# Fitting a minibinder to a phosphate acyltransferase

An oily surface with a charged rim asks two things of a binder: cover the hydrophobic side chains, and leave nearby polar groups with partners. This site, on a phosphate acyltransferase from Bacillota, posed that problem to a 94-residue helical minibinder. Every structure and every verdict on binding here was computed rather than measured.

Target: MIILVDAMGGDNAPEAIVNGCLDAVSEADGFEILLIGDEGKIREILNKRSYDTSRIKIHHASEVITVEDTPTKAIKTKKDSSMVVGFKLLKEKKGDIFLSCGNSGALMTGALFILGRIKGVDRPAIGAIVPTKAGKGLIIDAGLNTVCKPVNYQQFGIMGSIYMKEMLGIENPKVGLLNIGAEVGKGNETLKQAYSLLSESNINFVGNVEGNDVALGKVDVVVCDGFTGNVLLKFYEGAGSYFYNLIKGIMLKNLKTKMAALMLKKDMKVLKKIMDADENGGAPILGVDGLVFKSHGSSNARTVKNVIIKASKFAETKALDKIRQEFVNMEVEDIEQDL

Starting binder: SDREEKAKRMGKLFIEFFDEFKKNADKLRKNPEKRDELMRILDEMEKEVRKFSRKLDDDDDDDDDDEDKSIEYTDKIEELLNRMIDILEEVEEE

Predicted structure:
């Protein structure tokens, strides 16, 4: 398996990206990495560490799409950028998945213009995993589609269900529509129509859910528009980090509580890992015709390592093929009804 | 006590923000200027959260320095939450 990595994208690139790749191959097996970017800069970092040269290779790219670049213009004009080269290599099947911490708009634009949408998908979506009381949940869409049509919500539910089954092994994922109330008929007209479409879909749609239901883990997939999903994700991460720090502060305030914290040190590390946004980093772009993984622009080496290992697991799944098949089936059924 | 009071205030602010957001999301979606401003504040908050989370990873034994920085972090997050709530209340009144 070959993971294509944009070495030049992100606030801490290339150093954090290259060191994250080195850490990933040191910790896990089953994949090779192709680093895409300025070969000289990448080698300078690699030469500081000992590594298996059969597992990390370089593909030179002379340009970088920056966070200040206009996505559409940059994708069209910076043809030797690490991001555009990465998408082209993925389309040519010279890698199994493409990962970038770079300009998120450009990553989405490149996915759409170079890979294209899966036939039958109206809008692609970003999935984000969050910890819940029941384990893990998926928020979809988590930042791409500010305004959605009813069919977009339906397709997010279908794609999210497939992703949770293939990635996390949840046999019949519970899908909920984020709404202001649990009753049938709640929300604006678009959400009412989305509810109906989801109800008619071949998924385990369990109805409307509210914001607190997400944290309680009442569903495995939470369907929403990308604006709401992005707000929910950032709120969830902020609250989690704050409460973890509060617990740590309480446990360290005097000698007695410090002794208790030492006795619970392993348990506190497990809690931190559950609540740590960097451990839950890495988000697939679903609905494009290739495996694309997005990481946060502020990713450090530890985040990059974790996202690479998640990307290797995602590339082993049949999620892309299952999404293709699901929307081909829907398209065939629609044609028959028209006749 | 002071730390406990700030924690209670912060918890109330997170709940208030979420409730106001749910109530006003549609109106905010239709107001590009205020929507973009809210998203900028969310991006700033995400940056602060990640910065603080990485600080917790260091396993640094100097807890006194960590307490002062924890207070500054809490005050910063509170400021950002209040600014976002103000935006939501302005949208509600329109």
């Amino acid at each position: 398996m070959i993971i294509l990595v944009d070495a030049m994208g992100g606030d801490n690139a290339p150093e954090a990206i290259v060191n994250g790749c080195l850490d990933a191959v040191s910790e896990a097996d089953g994949f090779e990495i192709l680093l895409i970017g300025d070969e000289g800069k990448i080698r300078e970092i690699l030469n500081k560490r000992s590594y298996d040269t059969s597992r990390i290779k370089i593909h030179h790219a002379s340009e970088v799409i920056t966070v200040e670049d206009t996505p559409t213009k940059a994708i069209k004009t910076k043809k030797d950028s690490s991001m555009v080269v990465g998408f082209k290599l993925l389309k040519e099947k010279k890698g199994d998945i493409f990962l970038s911490c770079g300009n998120s708009g450009a990553l989405m634009t490149g996915a759409l213009f170079i890979l294209g949408r899966i036939k039958g998908v109206d809008r692609p979506a970003i999935g984000a995993i969050v910890p819940t009381k029941a384990g893990k949940g998926l928020i979809i869409d988590a930042g791409l589609n500010t305004v959605c049509k009813p069919v977009n919500y339906q397709q997010f539910g279908i794609m999210g269900s497939i992703y949770m089954k293939e990635m996390l092994g949840i046999e019949n994922p519970k899908v909920g529509l984020l709404n202001i109330g649990a009753e049938v008929g709640k929300g604006n007209e678009t959400l009412k129509q989305a509810y109906s479409l989801l109800s008619e879909s071949n998924i385990n749609f369990v109805g409307n859910v509210e914001g607190n239901d997400v944290a309680l883990g009442k569903v495995d997939v939470v369907v929403c528009d990308g604006f709401t999903g992005n707000v929910l994700l950032k709120f969830y991460e902020g609250a989690g980090s704050y409460f973890y720090n509060l617990i740590k502060g309480i446990m360290l305030k005097n000698l007695k509580t410090k002794m208790a914290a030492l006795m619970l040190k392993k348990d506190m590390k497990v809690l931190k890992k559950i609540m740590d946004a960097d451990e839950n980093g890495g988000a697939p772009i679903l609905g494009v015709d290739g495996l694309v993984f997005k990481s946060h622009g502020s990713s450090n080496a530890r985040t990059v390592k974790n996202v690479i290992i998640k990307a290797s697991k995602f590339a082993e799944t049949k999620a892309l093929d299952k999404i293709r098949q699901e929307f081909v089936n829907m398209e065939v059924e629609d044609i028959e009804q028209d006749l | 006590s002071d730390r406990e009071e700030k924690a209670k205030r912060m918890g109330k602010l997170f709940i208030e923000f979420f409730d106001e957001f749910k109530k006003n999301a549609d109106k905010l979606r239709k107001n590009p200027e205020k929507r973009d401003e809210l998203m900028r504040i969310l991006d700033e908050m995400e940056k602060e959260v990640r910065k603080f989370s990485r600080k917790l990873d260091d396993d640094d034994d100097d807890d006194d320095d960590d307490e002062d920085k924890s207070i500054e972090y809490t005050d910063k997050i509170e400021e950002l939450l209040n600014r976002m709530i103000d935006i939501l209340e302005e949208v509600e009144e329109e």

Each variant was built on the best design so far and compared with it. Below, residues numbered under 100 are the binder's, and the rest are the target's.

## F18I + R29K

In the binder's first helix, F18 touched the target's G211, L232 and F235. R29 contacted T146 and F227, salt-bridged D225 and hydrogen-bonded to T228. The pair seemed to enhance predicted affinity and was carried forward.

I18 kept only F235, while K29 kept F227 and the salt bridge. Elsewhere, R50 gained a hydrogen bond to S298 and Y73 settled against N245, so the smaller residues may have let the binder seat differently.

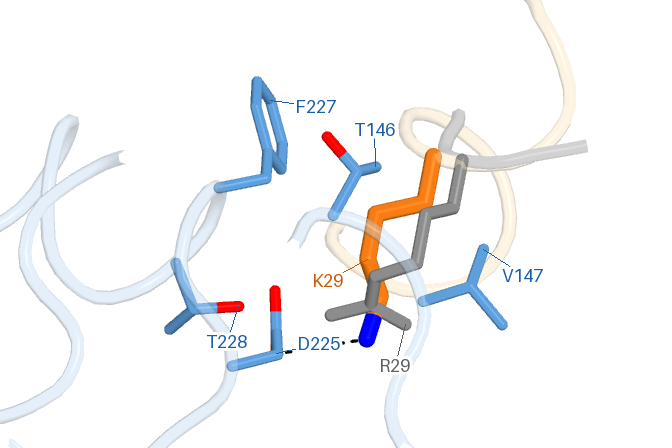
R29K near target D225, F227 and T228, with the old side chain gray, the new one orange and the target blue. Each close-up shows one of several predicted models, with close polar atoms joined by dashes; the text follows the consensus of the predictions, so the two can differ.

## I18V + L56V + E67D

I18 rested on F235, L56 in the second helix on N245 and K248, and E67 in the third grazed K253. Checked in silico, this looked like a downgrade.

V18 still reached F235, but V56 lost N245, D67 had no stable partner, and Y73's hydrogen bond to N245 disappeared. The shorter side chains probably loosened the fit.

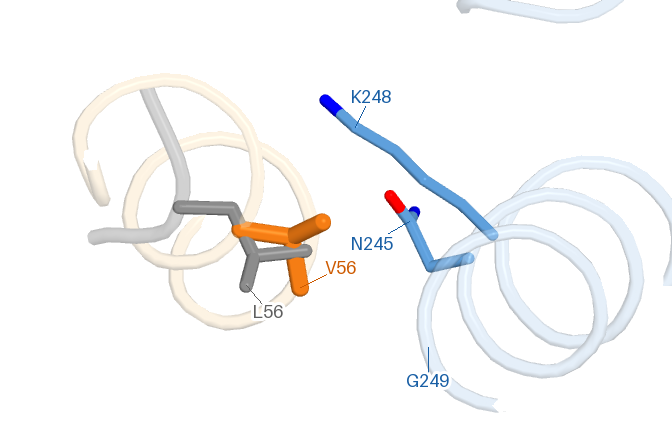
L56V beside target N245 and K248.

## A25D + D43E + E46M

A25 had no lasting target contact. D43 and E46, in the second helix, both salt-bridged K234, and E46 also hydrogen-bonded to H296. These swaps severely compromised predicted affinity.

E43 kept its bridge, M46 lay on E237 and G238, and D25 brushed F227 and T228. A charge beside that aromatic ring may have been costly, though no swap was isolated.

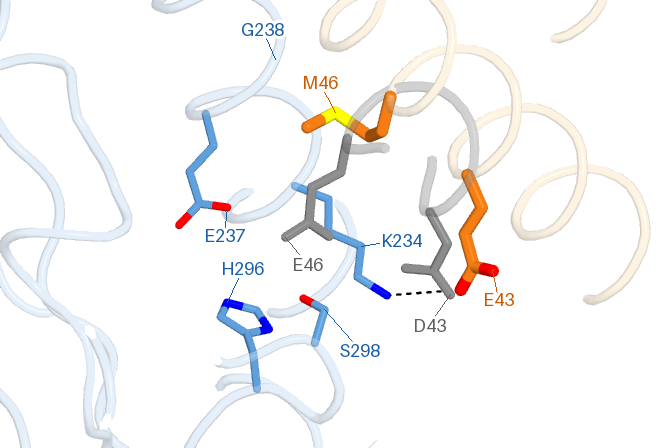
E46M and D43E near target K234, E237 and H296.

## A7V + S70W + Y73F

A7 made no consistent contact. In the third helix, S70 skimmed L246, while Y73 lay against Y242 and hydrogen-bonded to N245. The variant greatly weakened modelled binding.

No reliable pose emerged. Losing the tyrosine hydroxyl or crowding in a tryptophan could each have contributed.

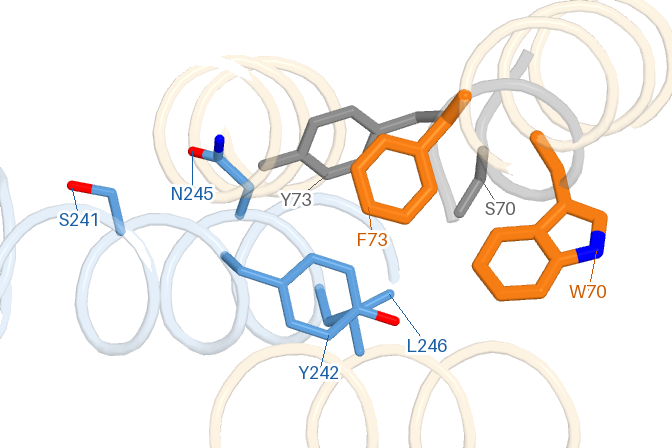
Y73F and S70W laid onto the earlier pose, near target Y242, N245 and L246.

## F17M + R54I

F17 covered V231 and F235, while R54 touched N300 and hydrogen-bonded to the S298 backbone. The predicted call was sharply reduced binding.

The binder could not be placed with confidence. Giving up an aromatic contact and a polar anchor together was plausibly too much.

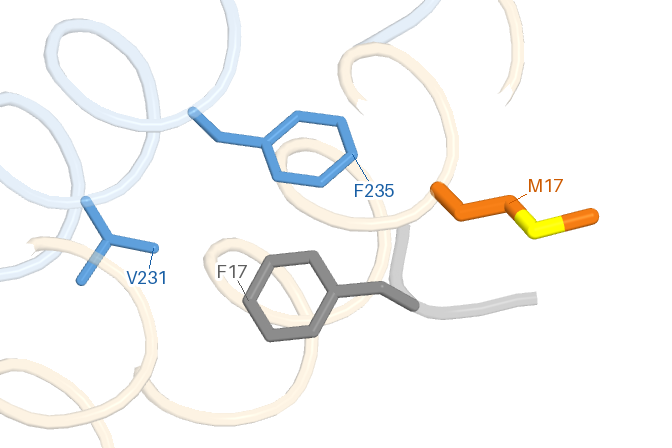
F17M laid onto the earlier pose, beside target V231 and F235.

## L38F + M39Y + V49L

Along the second helix, L38 lightly touched F227 and V231, M39 lay on F227, N230 and K234, and V49 met S241 and N245. With these swaps in place, expected affinity was far lower.

F38 pressed on F227 and V231, Y39 lost K234, and L49 shifted to G238. Y73 lost its hold on Y242 and its hydrogen bond to N245, suggesting that the added bulk displaced the binder.

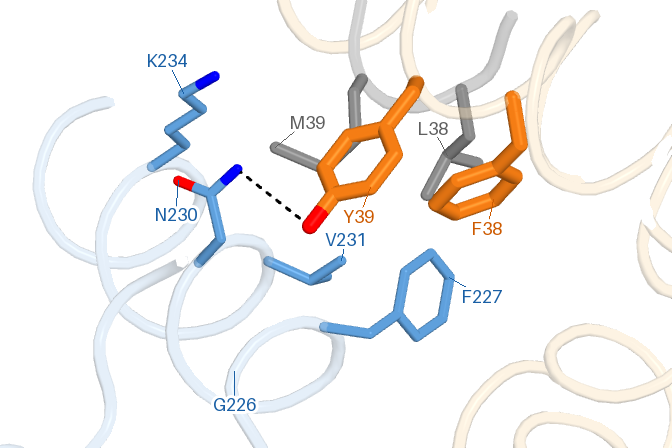
M39Y and L38F near target F227, N230 and V231.

## R35W + F52H + Y73I

R35 lay on T146 and F227, F52 on N245, and Y73 on Y242 and N245. The trio seemed to diminish predicted affinity greatly.

No dependable pose was found, so the cause stayed open, although both aromatic residues facing N245 had been replaced.

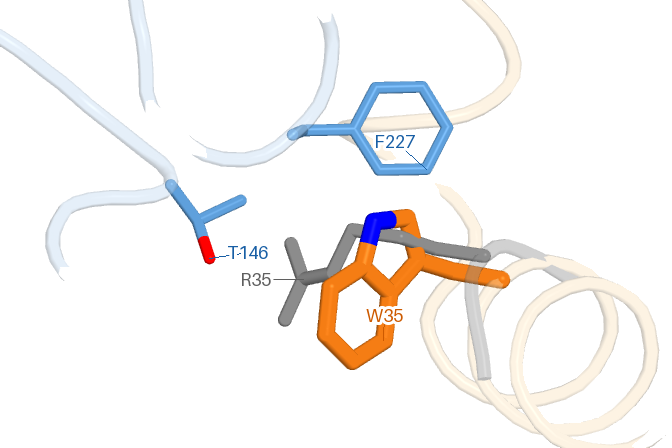
R35W beside target T146 and F227.

## E46Q

E46 paired with K234 and H296 but sat near the like-charged E237. In silico, this swap looked like a wash and was not kept.

Q46 touched K234 and hydrogen-bonded to E237, which also gained a salt bridge from R50. Relieved repulsion may have offset the lost K234 bridge.

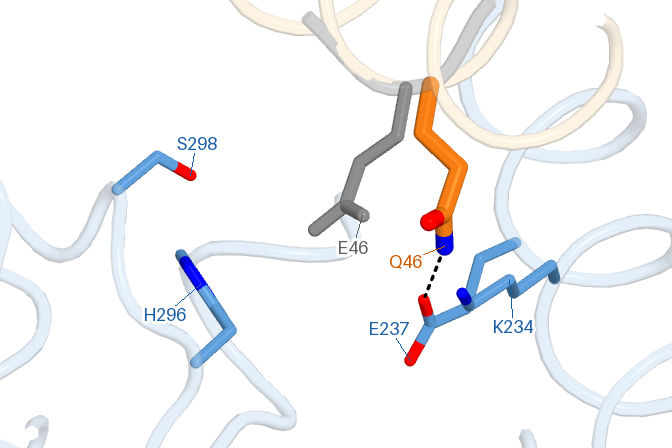
E46Q among target K234, E237 and H296.

## R54N + D57R

R54 reached S298 and N300, and D57 salt-bridged K248. The two swaps compromised computed affinity.

N54 only grazed D278 and N300. R57 paired with D276 but sat near the positive K272 and R302, so both lost reach and repulsion were plausible costs.

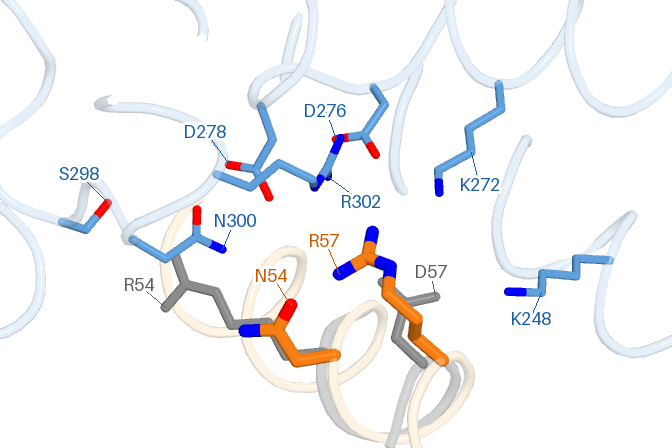
D57R and R54N near target K272, D276, N300 and R302.

## R3K + D43E + Y73M

R3 lay against the like-charged K253, D43 bridged to K234, and Y73 engaged Y242 and N245. This variant weakened predicted binding.

K3 hardly reached G249, E43 touched K234 without a salt bridge, and M73 kept only its packing on N245. The missing polar bonds may explain the decline.

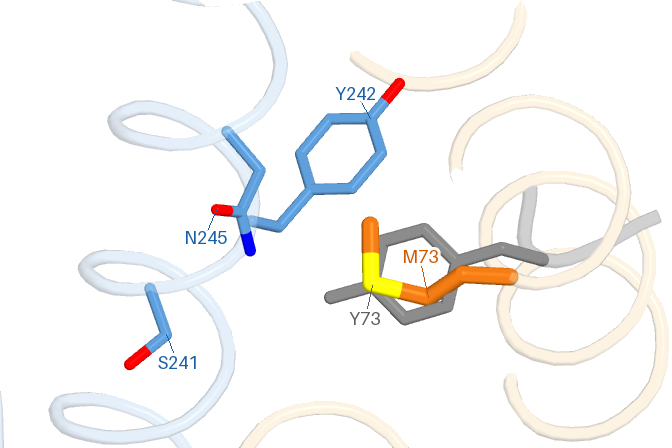
Y73M beside target Y242 and N245.

## L38I

L38 made only glancing contact with F227 and V231. The predicted call was heavily reduced binding.

No trustworthy pose remained, which such light contacts do not explain. Isoleucine branches close to the backbone and may have disturbed the binder's own helix packing.

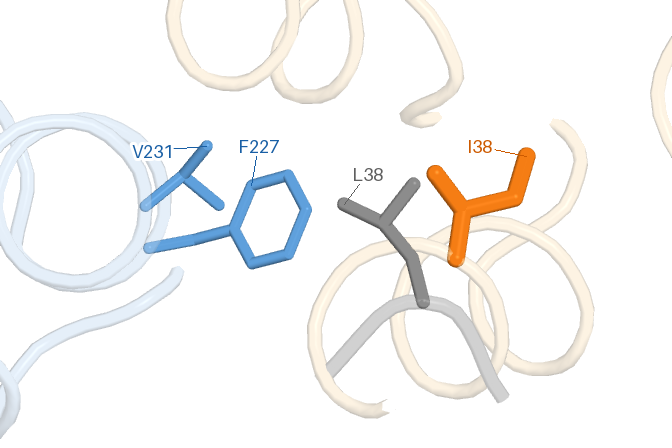
L38I laid onto the earlier pose, near target F227 and V231.

## V49N

V49 rested on S241, with its backbone hydrogen-bonded to N245. Once asparagine was in the sequence, predicted affinity was much higher, and this became the best design so far.

N49 kept both contacts and added a hydrogen bond to the G238 backbone, while M45 came to rest on G238. Glycine leaves the backbone accessible, and a small amide can exploit that as valine or leucine cannot. This apparently outweighed the loss of hydrogen bonds to H296 and S298.

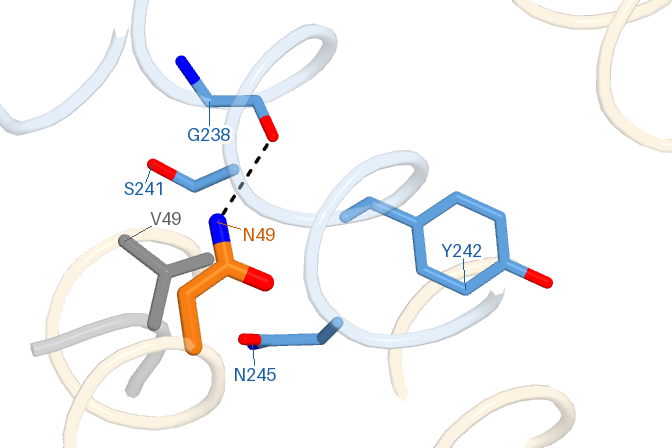
V49N among target G238, S241 and N245.

## D64F

D64 sat in a binder loop without a regular target partner. The swap seemed to leave predicted affinity intact and was set aside. F64 found no partner either.

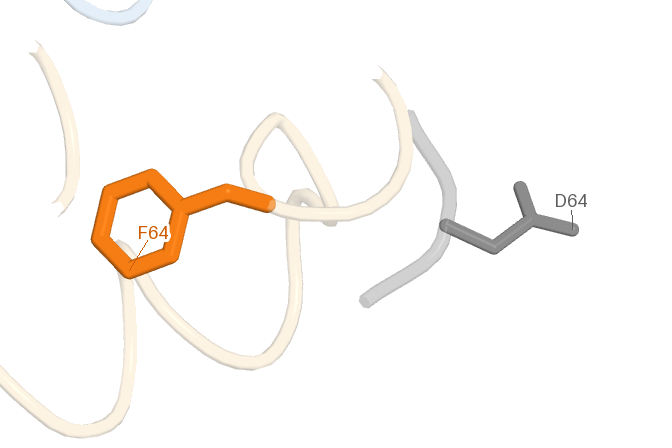
D64F, with the old binder laid onto the new pose and no target residue close enough to draw.

## K22M + M45F + D65I

K22 touched I180 and salt-bridged E210, M45 lay on G238, and the loop residue D65 had no steady partner. Checked in silico, this looked like an upgrade, and all three swaps were carried forward.

M22 nestled against L178, G211 and T228, F45 added F235, and I18 extended to G211, N212 and Y236. I65 stayed clear of the target. Broader hydrophobic coverage probably repaid the lost salt bridge, though no single swap could take the credit.

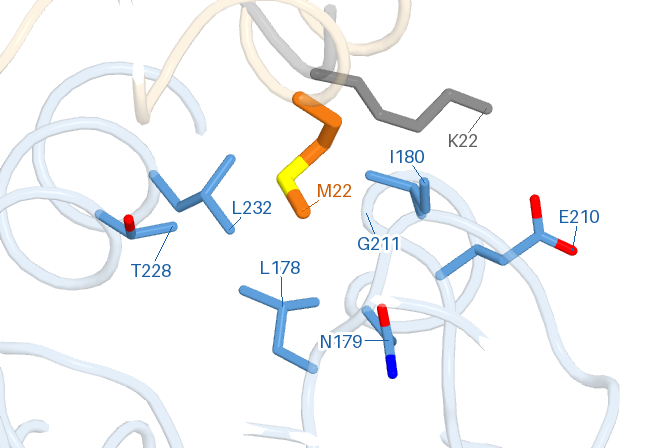
K22M near target L178, E210, G211 and T228.

## A7M + D64F

A7 just brushed L246, and D64 still had no stable contact. The pair left computed affinity about the same and was not adopted.

M7 packed on L246, and F64 now lay along L252 through L255 and against K258. These extra contacts at the edge brought no evident gain.

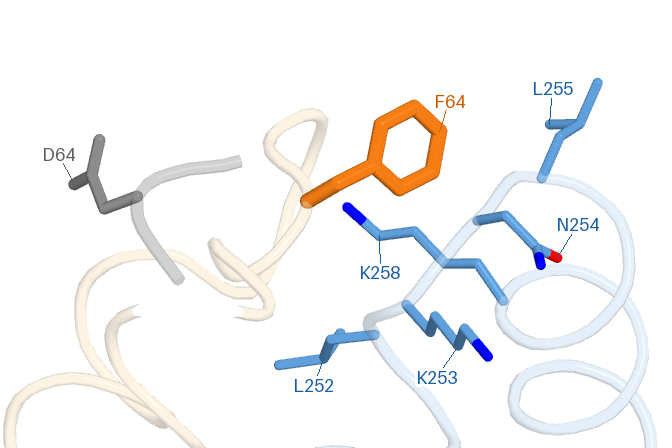
D64F near target L252, L255 and K258, with the old binder laid onto the new pose.

## What the predictions favor

The best design overall carried F18I + K22M + R29K + M45F + V49N + D65I. It had a confidently modelled interface and was predicted to bind far better than the start.

Final binder: SDREEKAKRMGKLFIEFIDEFMKNADKLKKNPEKRDELMRILDEFEKENRKFSRKLDDDDDDDDIDEDKSIEYTDKIEELLNRMIDILEEVEEE

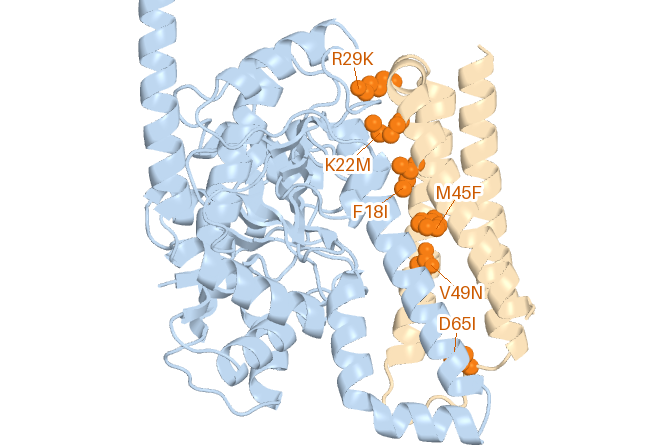
The final complex, with the target pale blue, the binder pale orange and the changed side chains as orange spheres.

The predictions favor hydrophobic cover over the target's F227, V231, F235 and Y242, supplied by binder F14, F17, I18, F21, M39, L42 and F45, with M22 reaching toward L178. The clearest single gain was a small amide at 49, bonding to the G238 backbone.

Around that core, they favor a positive residue at 29 for D225, aspartate at 43 for K234, a long arginine at 54 for D278 and S298, an acid at 57 near K272, and tyrosine at 73 for Y242 and N245. Most of these preferences rest on combined swaps.

The models argue against replacing L38, even with isoleucine, and more tentatively against extra bulk across 38, 39 and 49 or a positive charge at 57. Greasy additions at 7 and 64 offered no predicted benefit.